Varying a nanobody against a Rhizobium YetF domain protein

The target is a YetF domain-containing protein from an unclassified Rhizobium, possibly a single domain of it: MFGIDIGLSYFKRWAPGAARYMDGAPTVLISDGEVDFRAFHRARVSLDDVLTAARQNQGLERLEQIKSAVLEADGAVSIIPVS

The starting binder is a 123-residue nanobody: ELQLVESGGGLVQAGGSLTVSCAASGFSIKHITIGWSRQAPGKERELVAAISKDGSTNYADTVKGRFTISRDNAKNTLYLQMNSLKPEDTAMYYCAANPHLGANYDLEKFKYWGQGTQVTVSG

A model of the two together, with the target as the first chain:
């Protein structure tokens, strides 16, 4: 039991990151404070995901504090706040 | 991709009421500024009402006290309740979204539009 479950657990953790990486170049989700709805759809991320990254990485609590957001090839969301 | 579909338009007598709806799909509207604009024949489009992510609203002076914008985030649907309708309210009503995360009610910033629903006020 544990061998199969452990193997699937490793694959699932590796596969999500690898799948995003294999899907290609970084995706610009927000530019100059504007949402790119098509980019969010293609990347399968939500504004809630971006807000979570902004809070965790930059201490930002509100979406209007975000100037740019990029989904990086490794799955991380890079946030540039407004000045 | 964000898609907006309006419904609920029709013919109504002056003094009457009507509710129009905008069903959004492809993106949650709870985090963006979304609203209603209208265009009467031979006139420019004008913003009628808009609601921002925090629930703040903006109304054109010509509709204040008569129209109420609301949003149901669970249904991803925007509503406009129109009361005390006048013939001057006759127009094609469009659902529109502003992709900018800061609250901004300039109509030129609303870049995503539905096909519109006709409201005709007679009398």
């Amino acid at each position: 039991m544990f061998g199969i479950d452990i193997g699937l657990s490793y694959f699932k953790r590796w596969a999500p990151g690898a799948a995003r990486y294999m899907d290609g170049a970084p995706t610009v989700l927000i530019s100059d404070g504007e949402v790119d709805f098509r980019a969010f759809h293609r990347a399968r991320v939500s504004l809630d995901d971006v807000l979570t990254a902004a809070r965790q990485n930059q201490g930002l609590e509100r979406l209007e504090q975000i100037k740019s957001a990029v989904l990086e090839a490794d799955g991380a969301v890079s946030i540039i706040p407004v000045s | 991709e964000l898609q907006l579909v309006e419904s609920g338009g029709g013919l109504v007598q002056a003094g009457g009421s009507l509710t129009v709806s905008c069903a959004a799909s492809g993106f949650s509207i709870k985090h963006i500024t979304i609203g209603w604009s209208r265009q009467a024949p031979g006139k420019e489009r004008e913003l009628v009402a808009a609601i921002s992510k925090d629930g703040s609203t903006n109304y054109a002076d010509t509709v204040k006290g008569r129209f109420t914008i609301s949003r149901d985030n669970a249904k991803n649907t925007l509503y406009l309740q129109m009361n005390s309708l006048k013939p001057e309210d006759t127009a094609m009503y469009y659902c529109a979204a502003n992709p900018h995360l800061g609250a901004n009610y300039d109509l030129e910033k609303f870049k995503y539009w539905g096909q519109g629903t006709q409201v005709t006020v007679s009398g």

The site on the target combines a loop, Gly33 to Val35, with nonpolar side chains including Ile30, Phe37, Leu47 and Leu63, and the acidic Glu34, Asp48 and Glu64. The nanobody meets it mainly through its CDR1 and CDR3 loops. Numbering runs sequentially along each chain and follows no antibody scheme.

All structures and effects on binding here are computed, not measured. Each candidate is compared with the parent sequence, the best design so far.

What happens when the binder's CDR1 takes Phe27Ile and Ile32Arg together?

Prediction: The candidate ranks far lower. In the parent sequence, Phe27 lies against target Val35, Phe37, Phe40 and Leu47, and Ile32 also touches Phe37. Losing a ring and adding a charge could each disturb this oily patch, but the candidate cannot be placed reliably and the effects cannot be separated.

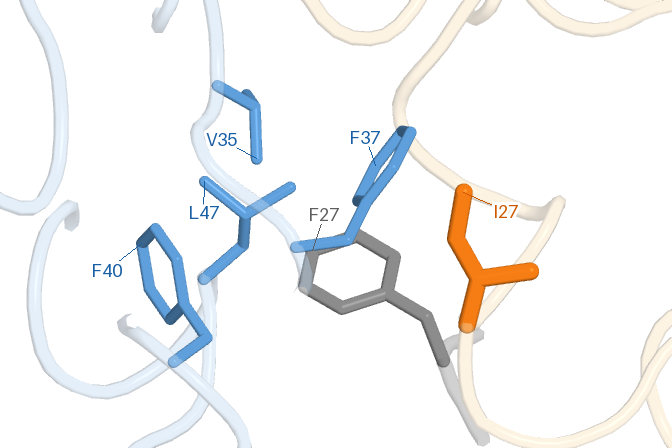
Phe27Ile, overlaid on the parent's pose near target Val35, Phe37, Phe40 and Leu47, with the old side chain gray, the new one orange and target residues blue. Each close-up shows one of several predicted models, with close polar atoms joined by dashes; some don't hold up in repeat predictions, and the text doesn't count them.

How does Phe27Tyr fare alongside Lys53Arg in CDR2?

Prediction: The pair is predicted to destabilize the complex. Binder Lys53 forms a salt bridge with target Glu64, and arginine keeps that positive charge, just as tyrosine keeps the ring at 27. With no dependable model of the new complex, it is unclear which contacts suffer.

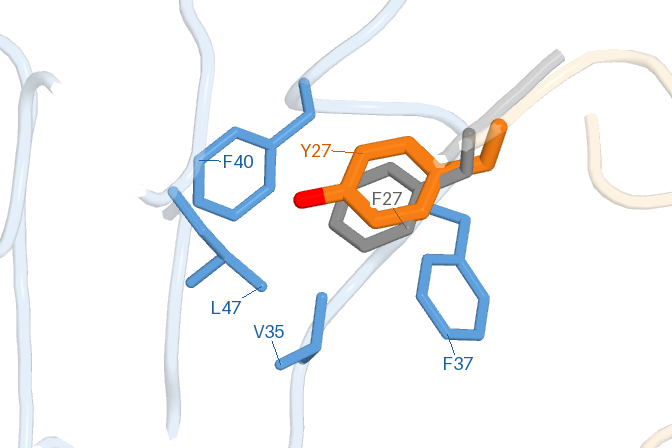
Phe27Tyr beside target Val35, Phe37, Phe40 and Leu47.

What does Leu101Asn do in CDR3?

Prediction: Predicted affinity falls. Binder Leu101 nestles among target Ile30, Val35, Leu47 and Leu63, while its backbone hydrogen-bonds to that of Gly33. The new binding geometry is uncertain, but a polar amide is probably a poor match for those hydrocarbon neighbors.

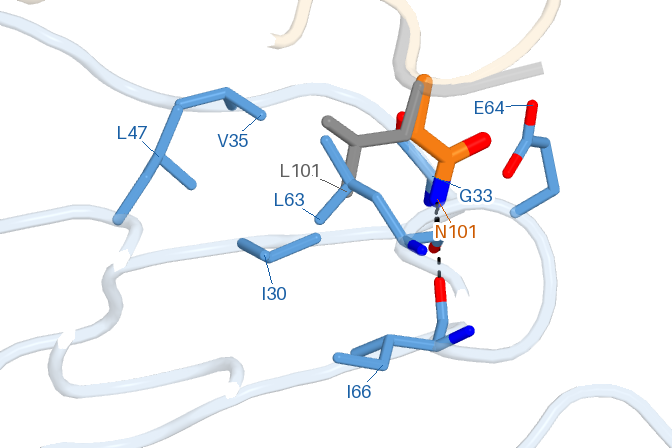
Leu101Asn among target Ile30, Gly33, Val35, Leu47 and Leu63.

What about Pro99Gln with Leu101Ser?

Prediction: This is a much poorer predicted binder. The parent's Pro99 rests on target Phe37 and makes a backbone hydrogen bond with Val35. Two polar replacements may remove nonpolar packing and loosen CDR3, though there is no trustworthy pose to confirm it.

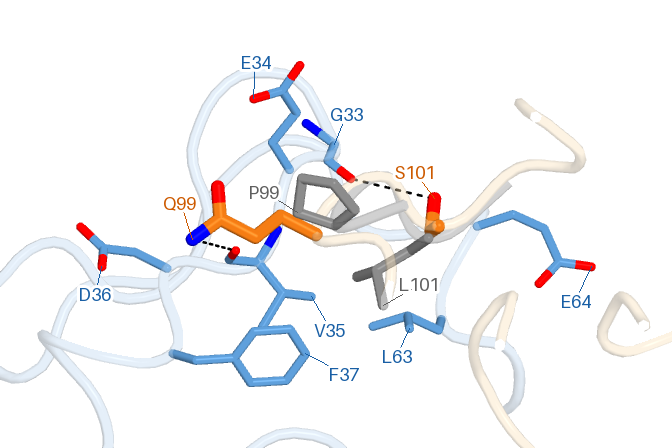
Pro99Gln and Leu101Ser near target Gly33, Val35, Phe37 and Leu63.

What does Phe27Tyr do on its own?

Prediction: It ranks lower, so the earlier pair's decline does not require Lys53Arg. Tyrosine adds only a hydroxyl, which may be hard to fit or solvate beside target Val35, Phe37, Phe40 and Leu47. Its own contacts remain unresolved.

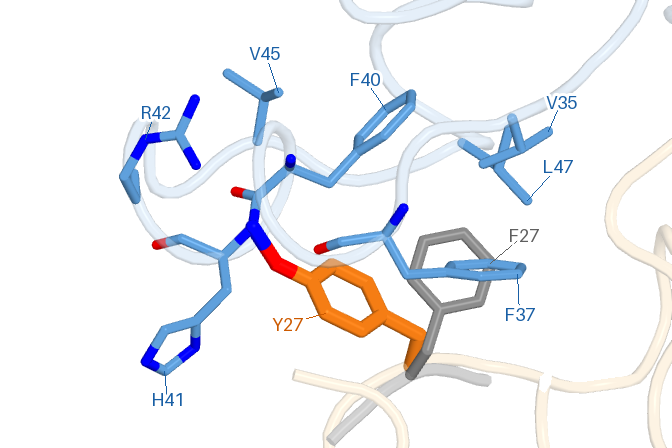
Phe27Tyr with target Val35, Phe37, Phe40, His41 and Leu47.

How does the interface respond to Lys53His?

Prediction: The candidate is predicted to bind more tightly and becomes the parent sequence. The salt bridge to target Glu64 gives way to a hydrogen bond and packing against the same residue, which a compact ring may supply more readily than flexible lysine.

Distant contacts shift too, so the gain may not be purely local. Binder Leu2 now touches target Arg38 and His41, and the backbone of binder Gly26 hydrogen-bonds to His41. Binder Phe27 keeps only Phe37 as a partner.

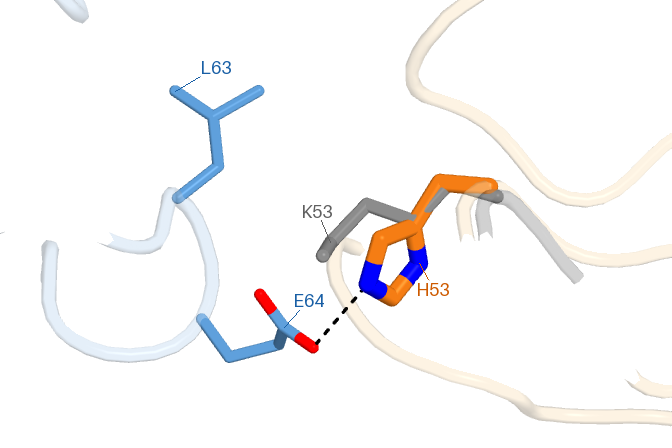
Lys53His beside target Leu63 and Glu64.

What follows from Gly102Arg and Tyr112Phe, both in CDR3?

Prediction: Predicted affinity rises, and both edits carry forward. Gly102 only grazes target Glu64, whereas arginine lies against it and hydrogen-bonds to the backbones of Glu64 and Ile66. Position 112 sheds its hydroxyl and stays on target Phe37, which binder Ala97 now also touches. Binder His100 gains a hydrogen bond to the backbone of target Asp32. Either edit, or both, could be responsible.

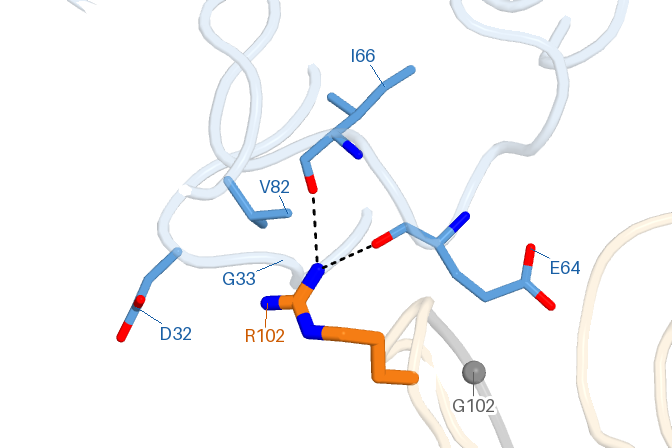
Gly102Arg near target Glu64, Ile66 and Val82.

Where does His100Leu leave the design?

Prediction: It ranks higher and joins the parent sequence. His100 has its hydrogen bond to target Asp32 and leans on Gly33 and Glu34, while leucine merely brushes the latter two. Binder Leu101 regains packing against Gly33, but Arg102 loses its hydrogen bonds to the target backbone. These contacts do not readily explain the gain.

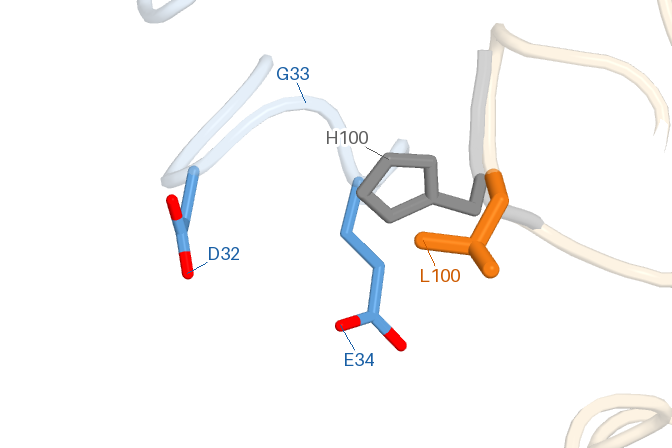
His100Leu next to target Asp32, Gly33 and Glu34.

And Leu101Phe, one position along?

Prediction: The edit is predicted to destabilize the complex severely. Leu101 at this point fits against target Ile30, Gly33, Val35 and Leu63. Phenylalanine is also nonpolar, but the candidate has no convincing placement, suggesting that a broad, rigid ring is the wrong shape for this space.

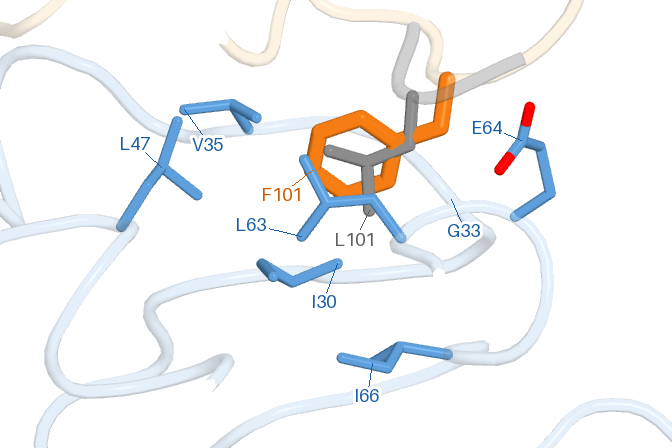
Leu101Phe among target Ile30, Gly33, Val35 and Leu63.

What if Gly26Leu in CDR1 accompanies Pro99Leu in CDR3?

Prediction: Predicted affinity falls sharply. Binder position 26 exchanges its backbone hydrogen bond to target His41 for packing. Leu99 retains proline's contacts with target Glu34, Val35 and Phe37, although binder Ala97 leaves Phe37. Glycine and proline both have unusual backbone preferences, so loop shape may matter at either position.

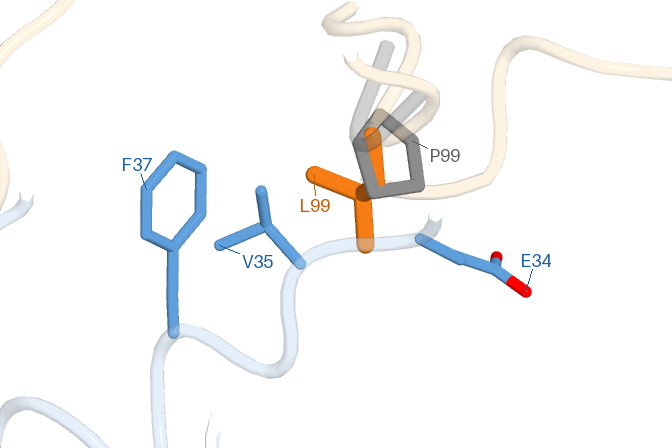
Pro99Leu against target Glu34, Val35 and Phe37.

How do Phe27Met and Arg102His fare together?

Prediction: The candidate is expected to bind much more weakly. Met27 reaches target Val35, Phe40 and Leu47 as well as Phe37, while His102 has little of arginine's contact with Glu64. Binder Leu2 loses target Arg38, and Ala97 loses Phe37. This pair alone cannot show which edit is costly.

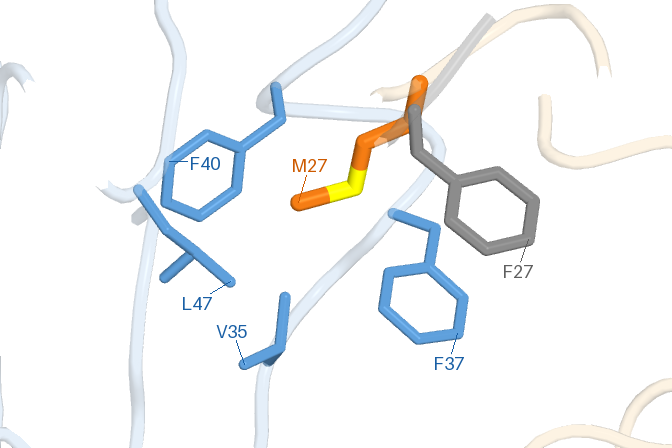
Phe27Met beside target Val35, Phe37, Phe40 and Leu47.

What is the effect of Phe112Ile at the end of CDR3?

Prediction: The result is a poorer predicted binder. Isoleucine still touches target Phe37, but binder Ala97 no longer does, and binder Lys111 loses its salt bridge to target Glu34. The ring at 112 may help position the surrounding loop.

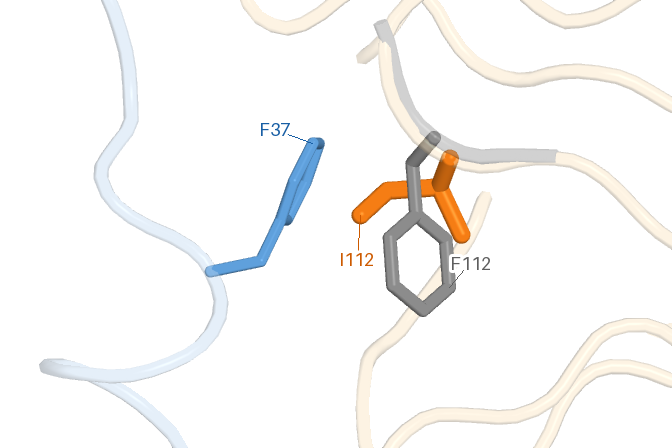
Phe112Ile against target Phe37.

How does a larger ring, Phe27Trp, compare?

Prediction: It ranks far lower. Tryptophan extends beyond target Phe37 to Val35, Phe40 and Leu47. Meanwhile, target Asp48 loses both its salt bridge with binder Lys30 and its hydrogen bond with His31, and binder Leu2 leaves Arg38. The extra bulk plausibly pushes CDR1 out of position.

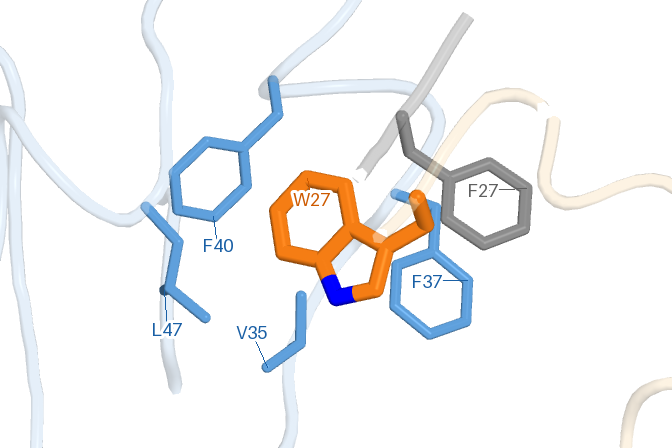
Phe27Trp with target Val35, Phe37, Phe40 and Leu47.

What does Ile32Glu do in CDR1?

Prediction: Predicted affinity falls steeply. Binder Ile32 offers target Phe37 a hydrocarbon surface, whereas glutamate brings a charge that is probably costly to shield from water. No reliable bound arrangement emerges for this candidate.

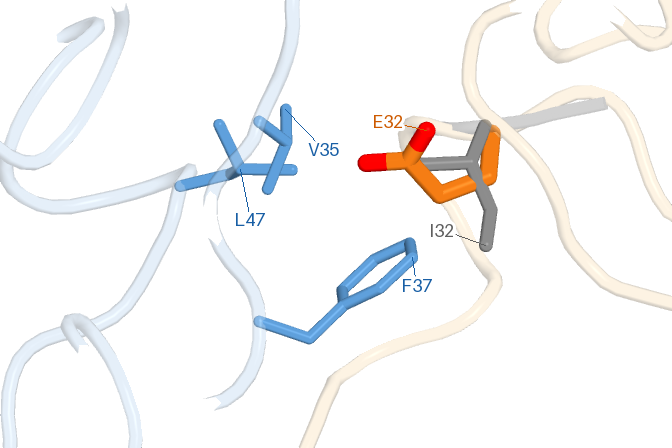
Ile32Glu, overlaid on the parent's pose near target Val35, Phe37 and Leu47.

What happens with Phe27Met alone?

Prediction: It is a much poorer predicted binder, even with Arg102 intact. Methionine again adds target Val35, Phe40 and Leu47 to its contact with Phe37, while binder Leu2 and Ala97 again lose Arg38 and Phe37, respectively. Touching more residues apparently does not make up for losing phenylalanine's flat, rigid shape.

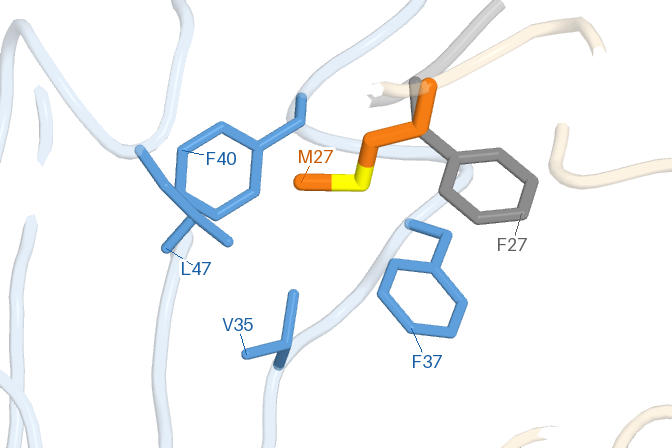
Phe27Met near target Val35, Phe37, Phe40 and Leu47.

What comes of combining His31Ser with Phe112Ile?

Prediction: The pair is predicted to destabilize the complex greatly. Binder His31 contacts target Leu47, Asp48 and Leu63 and hydrogen-bonds to Asp48, but the smaller serine reaches only Leu47. Ile112 stays on target Phe37 as Ala97 comes off it. The drop exceeds that of Phe112Ile alone, suggesting that His31Ser adds a cost.

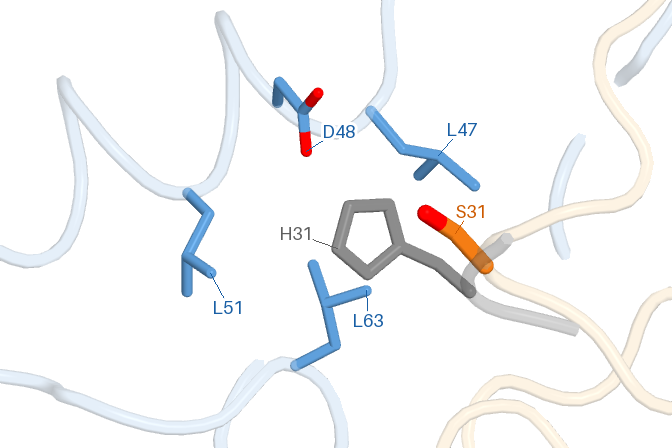
His31Ser beside target Leu47, Asp48, Leu51 and Leu63.

The best design overall carries Lys53His, His100Leu, Gly102Arg and Tyr112Phe. It ranks far higher than the start, and its interface is modelled with confidence.

Its sequence is: ELQLVESGGGLVQAGGSLTVSCAASGFSIKHITIGWSRQAPGKERELVAAISHDGSTNYADTVKGRFTISRDNAKNTLYLQMNSLKPEDTAMYYCAANPLLRANYDLEKFKFWGQGTQVTVSG

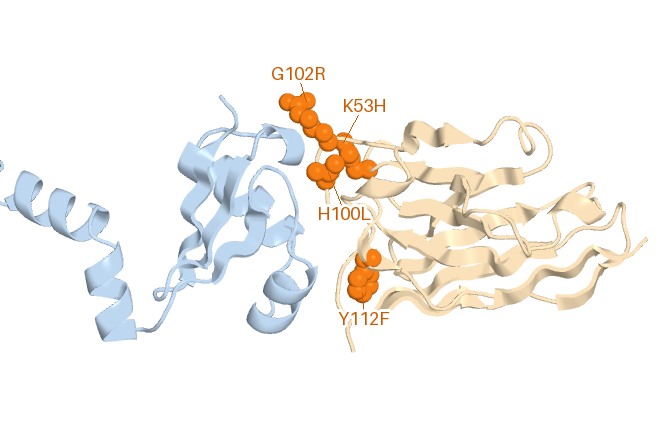
The final complex, with the target pale blue, the binder pale orange and side chains that differ from the start as orange spheres.

The predictions favor a binder that surrounds target Phe37 with nonpolar side chains, here Leu2, Phe27, Ile32, Ala97, Pro99 and Phe112. They also favor leucine at 101 against target Ile30, Val35 and Leu63, with the backbones of binder 99 and 101 bonded to the target loop. Leucine is preferred to histidine at 100, for unclear reasons.

The target's acidic residues are met by basic or hydrogen-bonding partners: binder Lys30 and His31 for Asp48, His53 and Arg102 for Glu64, and Lys111 for Glu34. The predictions argue against charge at 32, polar or bulkier residues at 101, isoleucine at 112, and even close substitutes for Phe27. On the weaker evidence of paired edits, they also favor keeping Gly26, His31 and Pro99.